Designing a minibinder for a Microthrix DUF3703 domain-containing protein

Target sequence: MSGRVPAPLAERLDANLGDARLVASNGDVDRAWMLLEEAHVLSQPWAWPHVRVHLAMLALGWRLRDCTEVVGQALRVLVAGPGSLTGRYPEGNTGRAAEPATRTMPVPDHLRELLELRRG

Starting binder: DAEIYREYVLEMLEADYEFRRKIRELRRKFAGSGDRREFAREKLAIYREVARRARRIVRKFLRKLAQ

Here is the predicted structure of the unmutated complex.
């Protein structure tokens, strides 16, 4: 059974998801993706948060009429839950459809402390 | 159960890899090309293929979980 999401991490996830919608509505697409990519890195250990982030990425891709991103995110929605439950997720991965789903990437320093909370 | 989940994850990751590979190859084939309609038609075919593959994987996964 996966553990509960630590409160500070859950708060950061919710903030990034909400802020991404806001800045996207104002036309700042690059920042919207950056916020969702951070959320993806933080969310991967937990099934439902991981799926939530991919759904948000799918929604943004749809708003932008990026059909390849939408299809890629739909695949990621379908695998994200089981991936988190099995521990088969590449740490640091941004979650974008253009990135290989298996690619381990450096965890940004500003996220590392939050990710350490999942252990304790 | 754990093996069923592992199989599902691996099959879905293979589907994702092939989807990205085919899109990448299609973009390379049409690099600099002005034939936007043919590019769109072939892209849609890739979308349909991966959707069918994902549906089969999900159905197999759910069937195994019900056993």
């Amino acid at each position: 059974m996966s553990g509960r999401v630590p409160a500070p991490l859950a708060e950061r996830l919710d903030a990034n998801l909400g802020d991404a919608r806001l800045v996207a509505s104002n036309g700042d697409v690059d920042r919207a993706w950056m916020l969702l990519e951070e959320a993806h890195v933080l969310s991967q250990p937990w099934a439902w948060p991981h799926v939530r982030v991919h759904l948000a990425m799918l929604a943004l891709g749809w708003r932008l009429r990026d059909c390849t991103e939408v299809v890629g995110q739909a695949l990621r929605v379908l695998v994200a839950g089981p991936g988190s439950l099995t521990g088969r997720y590449p740490e640091g991965n941004t979650g974008r459809a253009a990135e290989p789903a298996t690619r381990t990437m450096p965890v940004p320093d500003h996220l590392r402390e939050l990710l350490e909370l999942r252990r304790g | 159960d754990a093996e069923i989940y592992r199989e599902y994850v691996l099959e879905m990751l293979e589907a994702d890899y092939e989807f990205r590979r085919k899109i990448r190859e299609l973009r390379r084939k049409f690099a600099g090309s002005g034939d936007r309609r043919e590019f769109a038609r072939e892209k849609l075919a890739i979308y349909r293929e991966v959707a069918r593959r994902a549906r089969r994987i999900v159905r197999k996964f759910l069937r195994k979980l019900a056993q």

All structures and outcomes here are computational predictions, judged at the binding interface, rather than measurements.

1. Q: What do Asp16Thr and Val58Ile do to the starting binder? A: Predicted affinity decreases sharply. Asp16, on the binder's first helix, forms a salt bridge with target Arg76, while Val58, on the second, only grazes target Leu78. The variant cannot be placed reliably on the target. Neutral threonine cannot pair charges with arginine, a plausible cause, though the two substitutions cannot be judged separately.

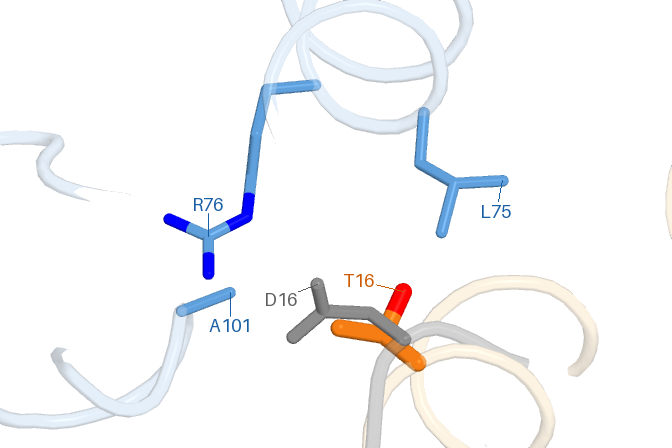
Asp16Thr near target Leu75, Arg76 and Ala101, overlaid on the earlier design's pose, with the old side chain gray, the new one orange and target residues blue. Here and below, any dashes link polar atoms that lie close in one sampled model; the text follows the consensus of the predictions, so the two can differ.

2. Q: How about Asp16Pro with Arg20Trp? A: The pair is expected to hurt badly. Binder Arg20 lies against target Glu99 and Pro100, close to the like charge of target Arg76. Tryptophan would remove that repulsion but adds bulk, and proline both gives up the salt bridge and tends to break helices. No dependable binding pose emerges.

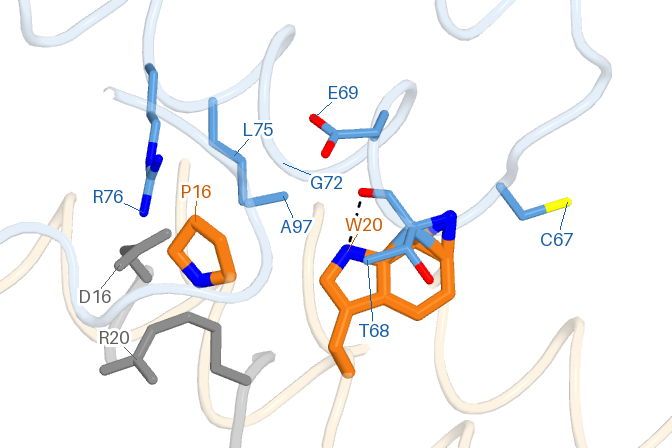
Asp16Pro and Arg20Trp, with target residues including Gly72, Leu75 and Arg76.

3. Q: What happens with Leu13Ile and Ile23Ala? A: Computed binding goes down a long way. Binder residue 13 still touches target Thr102, but the short Ala23 no longer reaches target Thr68. Binder Tyr47 also loses its packing and hydrogen bonds with Thr68. This suggests that Ile23 helps seat both helices against that threonine, although Leu13Ile may share the blame.

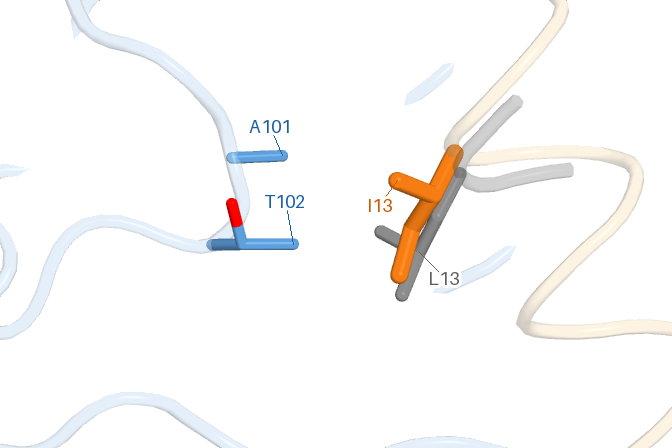
Leu13Ile beside target Ala101 and Thr102.

4. Q: What comes of Arg6Glu, Phe30Tyr and Asp35Asn? A: Together they are predicted to be harmful. On the first helix, Glu6 turns a like-charge encounter with target Arg88 into a salt bridge, which looks favorable. Binder positions 30 and 35 have no lasting contact with the target before or after. The contacts do not explain this result.

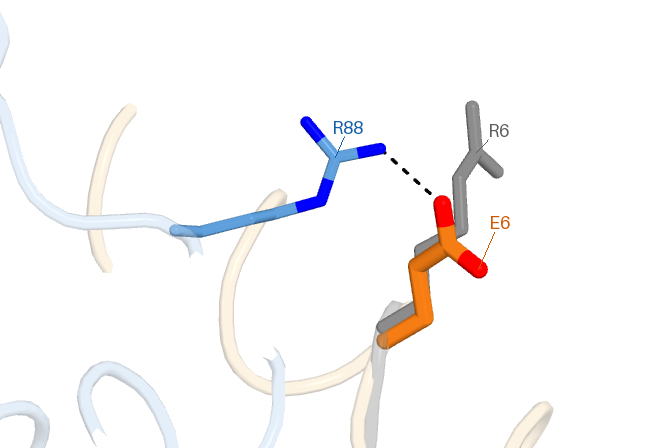
Arg6Glu next to target Arg88.

5. Q: How does the binder fare with Leu13Met, Asp16Thr and Arg27Tyr? A: Predicted affinity decreases steeply. In the best design so far, Leu13 rests on target Thr102 and Arg27 just brushes target Thr68. The variant's placement is too uncertain to read new contacts from. As in round 1, threonine removes the charge facing target Arg76, which makes it a recurring suspect.

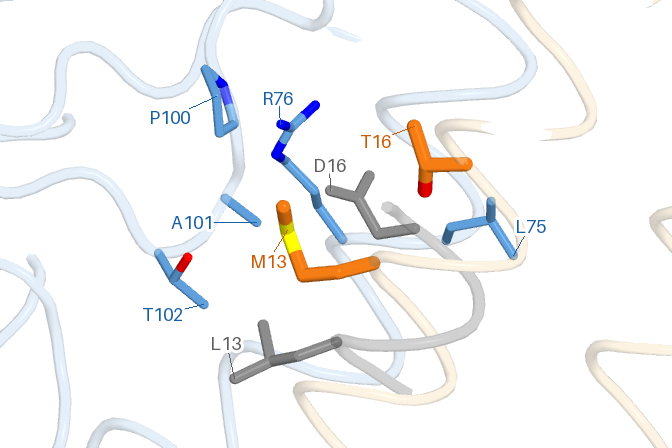
Leu13Met and Asp16Thr, with target Leu75, Arg76, Pro100, Ala101 and Thr102.

6. Q: And Met12Leu, Leu13Ala and Asp16Glu? A: This set is expected to hurt a great deal. Glu16 keeps the salt bridge to target Arg76 and touches Leu75. However, where Met12 covers target Leu75, Leu78 and Val79, Leu12 reaches only Leu78, and Ala13 lets go of Thr102. The binder shifts: its Tyr5 gains contacts, including a hydrogen bond to the backbone of target Val79, but its Tyr8 and Val9 leave target Pro82 and its Phe19 leaves target Leu75. The salt bridge apparently cannot make up for the lost packing.

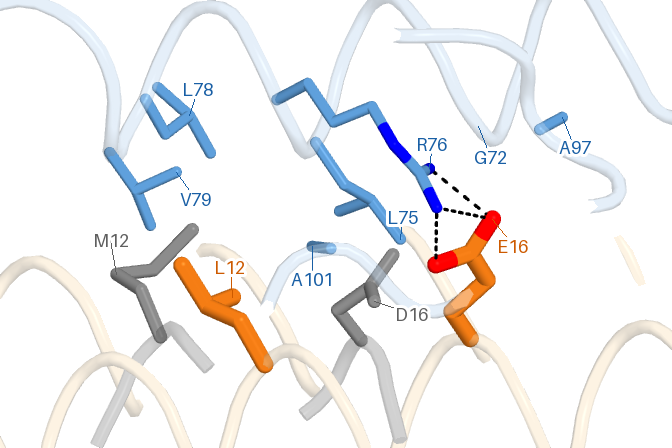
Met12Leu and Asp16Glu, with target residues including Leu75, Arg76, Leu78 and Val79.

7. Q: What is the effect of Arg6Lys plus Phe19Val? A: Computed binding goes down heavily, and the model finds no convincing pose. Lysine keeps the positive charge near target Arg88. The bigger change is on the first helix at Phe19, whose ring spreads across target Thr68, Val71, Gly72 and Leu75. Glycine has no side chain, leaving room for a flat ring that valine is probably too small to fill.

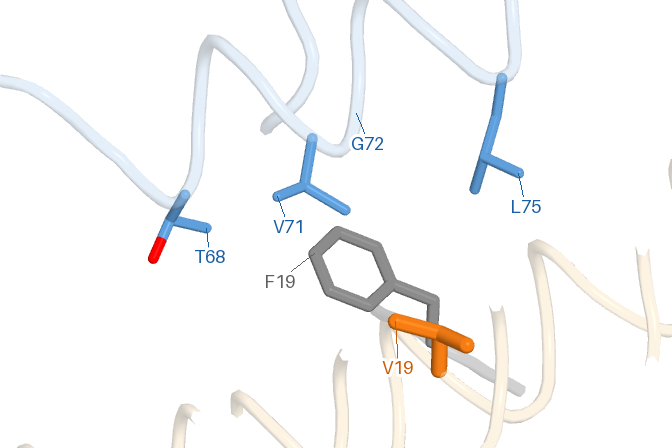
Phe19Val overlaid on the earlier design's pose, with target Thr68, Val71, Gly72 and Leu75.

8. Q: Where do Met12Trp, Arg27Asn and Phe61Val lead? A: They are predicted to be very harmful, leaving the binder without a trustworthy placement. Binder Arg27 and Phe61 make only glancing contact with target Thr68 and Pro82, respectively. Met12 is more deeply involved, and a rigid tryptophan may not fit where its flexible chain lies among target Leu75, Leu78 and Val79.

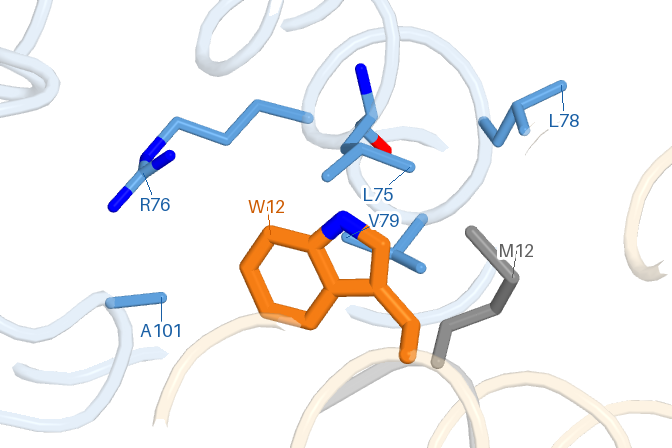
Met12Trp, with target residues including Leu75, Leu78 and Val79.

9. Q: What about Arg6Leu, Met12Ile and Lys64Arg? A: The combination is predicted to be harmless, with no clear gain, so it is not kept. Leu6 rests against target Arg88 without the charge repulsion. Ile12 holds target Leu78 and Val79 but loses Leu75, while binder Asp16 picks up Leu75 and binder Leu13 picks up Val79. Binder residue 64 stays out of the interface. Neighbors seem able to compensate for a compact hydrophobic residue at 12.

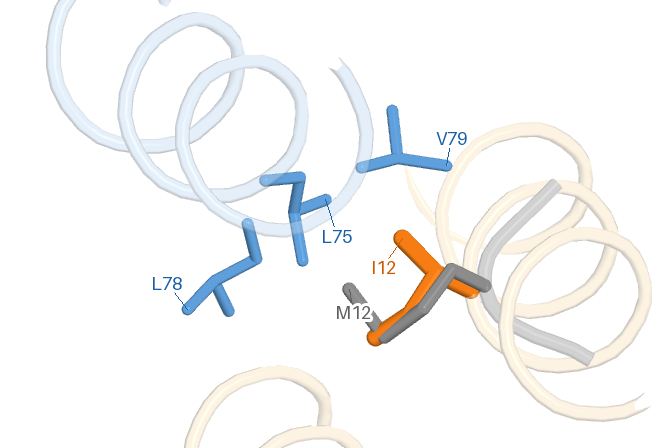
Met12Ile facing target Leu75, Leu78 and Val79.

10. Q: What follows from Val9Lys, Phe19Gly and Arg27Phe? A: Predicted affinity decreases greatly, and the pose becomes uncertain. Val9, on the first helix, nestles among target Val79, Pro82 and Arg88, so lysine would bring a positive charge into a partly greasy site beside an arginine. Glycine removes the ring at binder position 19 and may loosen the helix. Either seems likelier to matter than the peripheral position 27.

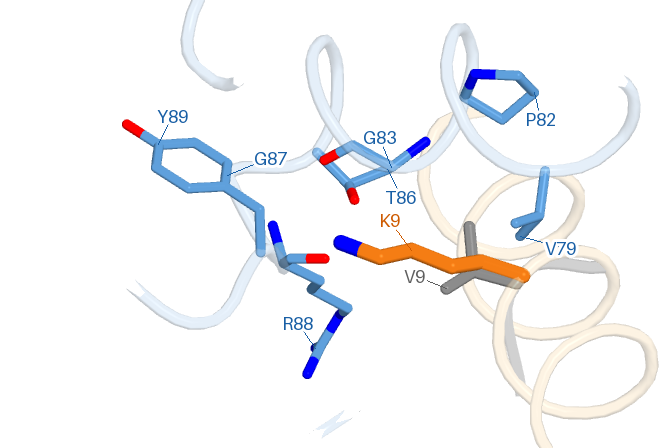
Val9Lys overlaid on the earlier design's pose, with target residues including Val79, Pro82 and Arg88.

11. Q: How do Phe19Leu, Arg20Glu and Ile23Val play out? A: Computed binding goes down by a wide margin, with no reliable complex to inspect. Glu20 could in principle attract target Arg76, though it would also sit near target Glu99. Meanwhile, the binder's side chains at 19 and 23 both shrink, which may leave the surface around target Thr68 poorly covered.

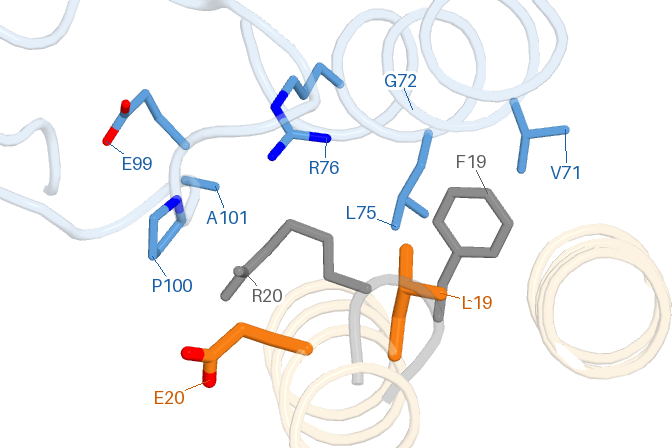
Phe19Leu and Arg20Glu, with target residues including Gly72, Leu75, Arg76 and Glu99.

12. Q: And if Arg20Glu comes with Phe19Lys and Ile23Met? A: These are expected to hurt severely, and again the binder finds no settled position. Lysine offers a charged tip where the ring meets target Val71 and Leu75, and methionine changes the shape facing target Thr68. Since Arg20Glu appears only alongside loss of the ring, its own effect remains unknown.

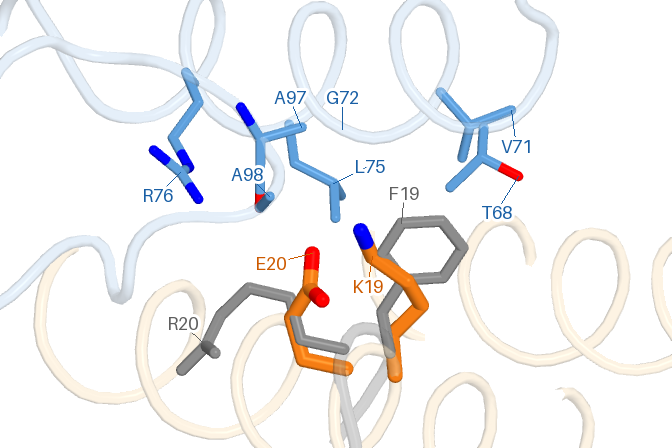
Phe19Lys and Arg20Glu overlaid on the earlier design's pose, with target residues including Val71, Leu75 and Arg76.

13. Q: What do Met12Val, Lys43Thr and Tyr47Asn bring? A: Predicted affinity decreases. Val12 keeps methionine's partners, and binder residue 43 still only skims target Thr68. On the second helix, Tyr47 lies against target Cys67, Thr68 and Val71 and hydrogen bonds to Thr68, whereas Asn47 touches only Val71. That lost coverage is a likely contributor. Elsewhere, binder Asp16 gains target Leu75, but binder Tyr5 and Val9 slip off target Pro82 and Val79, respectively.

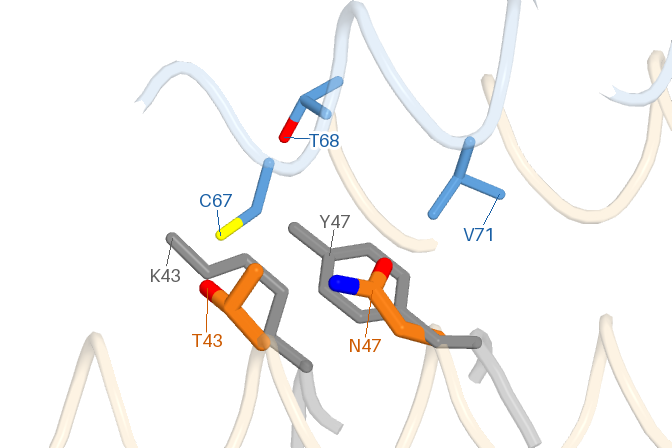
Lys43Thr and Tyr47Asn, with target Cys67, Thr68 and Val71.

14. Q: What is the verdict on Phe19Met, Tyr47Trp and Val50Ala? A: The trio is predicted to be highly harmful, and its pose is unresolved. Methionine lacks the flat face of Phe19, tryptophan may crowd target Cys67 and Thr68, and alanine shortens the second-helix side chain that meets target Leu75. All alter the same stretch of interface, so none can be singled out.

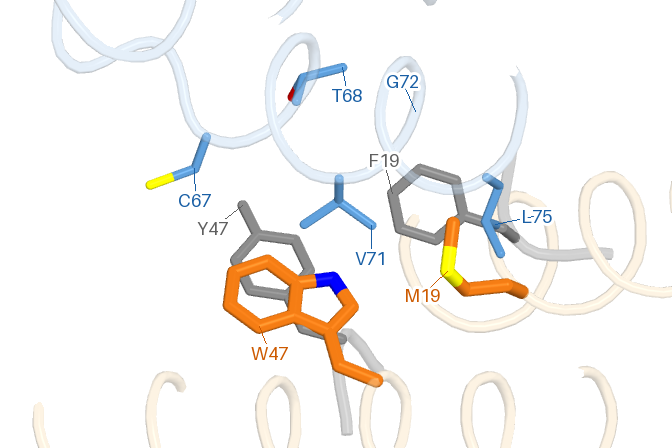
Phe19Met and Tyr47Trp, with target Cys67, Thr68, Val71, Gly72 and Leu75.

15. Q: How does Val9Ser pair with Leu13Met? A: Computed binding goes down substantially, and no credible pose is found. Small, polar serine is probably a poor replacement for valine against target Val79 and Pro82. Methionine may also sit differently from leucine at target Thr102, and it features in round 5's drop too.

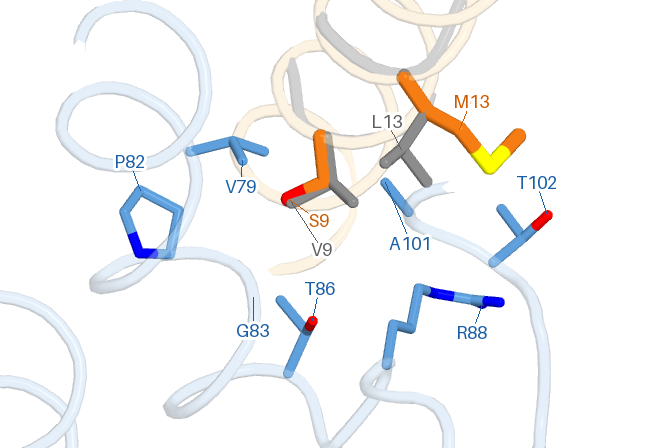
Val9Ser and Leu13Met overlaid on the earlier design's pose, with target residues including Val79, Pro82 and Thr102.

16. Q: What happens with Ala2Arg, Tyr5Leu and Tyr47Phe? A: Predicted affinity increases, and this becomes the best design so far, with all three carried forward. Near the binder's N-terminus, Leu5 keeps tyrosine's contacts with target Pro82 and Thr86 and adds Leu85. Arg2 lightly reaches target Leu85 and Thr86, where alanine has no stable contact. Phe47 gives up the hydrogen bonds to target Thr68 yet still covers Cys67, Thr68 and Val71. The ring therefore seems to matter more than the hydroxyl, though the gain cannot be assigned to one substitution.

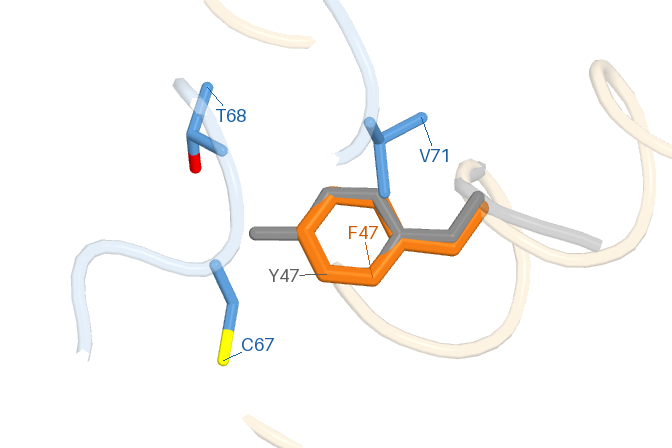
Tyr47Phe beside target Cys67, Thr68 and Val71.

17. Q: On this new background, what do Leu13Tyr, Arg27Tyr and Val50Phe do? A: They are expected to hurt considerably, and the binder can no longer be positioned with confidence. Each introduces an aromatic ring. Leu13 and Val50 already touch target Thr102 and Leu75, respectively, so crowding is a reasonable guess. Binder position 27 lies at the rim by target Thr68.

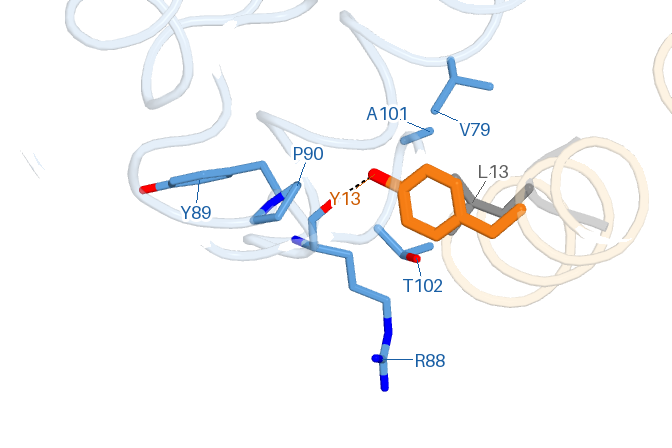
Leu13Tyr, with target residues including Val79, Arg88 and Thr102.

18. Q: What results from Tyr17Asp and Phe19Tyr? A: The pair is predicted to be helpful, and both join the best design so far. Tyr19 keeps a ring over target Val71, Gly72 and Leu75 and adds a hydrogen bond to the backbone of Thr68. Binder Asp16 now also rests against target Arg76, while binder Arg20 and Val58 lose their hold on target Glu99 and Leu78, respectively. The new hydrogen bond is an appealing explanation. Binder residue 17 makes no lasting target contact in either form, but could contribute indirectly.

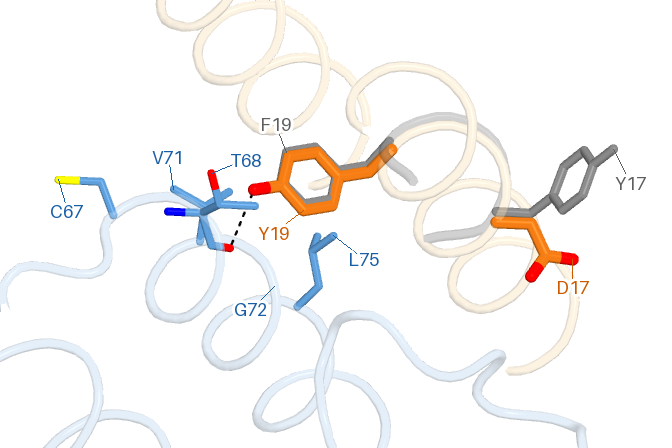
Tyr17Asp and Phe19Tyr, with target Cys67, Thr68, Val71, Gly72 and Leu75.

19. Q: What about Met12Tyr, Ala15Phe and Tyr19Gln? A: Computed binding goes down drastically, with no clear pose, and the substitutions are dropped. Met12 sits against target Leu78 and Val79, and Ala15 just grazes target Leu75, so rings at these first-helix positions may be too large. Glutamine can form hydrogen bonds, but it lacks the broad face that Tyr19 lays over target Gly72.

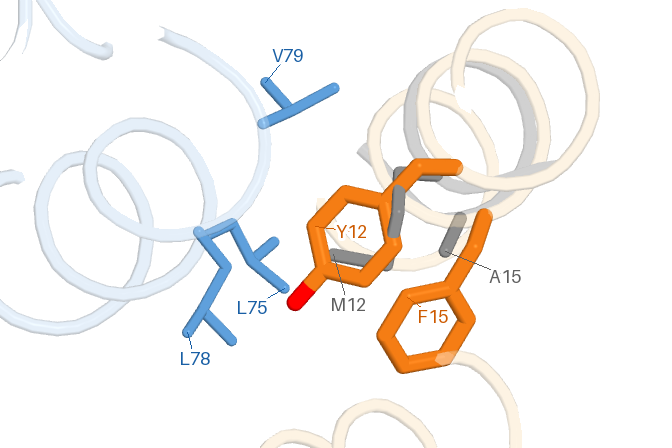
Met12Tyr and Ala15Phe, with target Leu75, Leu78 and Val79.

The best design overall comes from round 18 and carries Ala2Arg, Tyr5Leu, Tyr17Asp, Phe19Tyr and Tyr47Phe. Its predicted affinity is far higher than the starting binder's, and its interface is modelled with confidence.

Final binder: DREILREYVLEMLEADDEYRRKIRELRRKFAGSGDRREFAREKLAIFREVARRARRIVRKFLRKLAQ

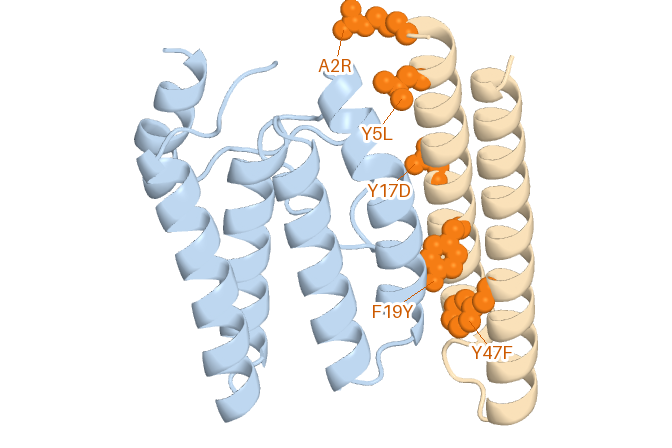
The whole final complex, with the target pale blue, the binder pale orange and side chains that differ from the start as orange spheres.

What does this target want from a binder? Every round combines substitutions, so these preferences are inferences. The predictions favor six-membered aromatic rings at binder positions 19 and 47: tyrosine over target Val71, Gly72 and Leu75, hydrogen bonded to the backbone of Thr68, and phenylalanine against Cys67, Thr68 and Val71. They also favor keeping Asp16 paired with target Arg76.

Around these, the predictions favor medium-sized hydrophobic side chains: Leu5 and Val9 by target Pro82, methionine or isoleucine at 12 by Leu78 and Val79, Leu13 by Thr102, Ile23 by Thr68 and Val50 by Leu75. Binder Tyr8, never varied, retains its hydrogen bond to the backbone of target Leu78.

They disfavor non-aromatic residues at 19, neutral ones at 16, polar ones at 9, bulky rings at 12, 13 or 50, and cutting 13, 23 or 50 down to alanine. Binder Arg6 and Arg20 remain near like charges on the target, but no variant replacing either is predicted to do better, so shape and packing look like the safer priority.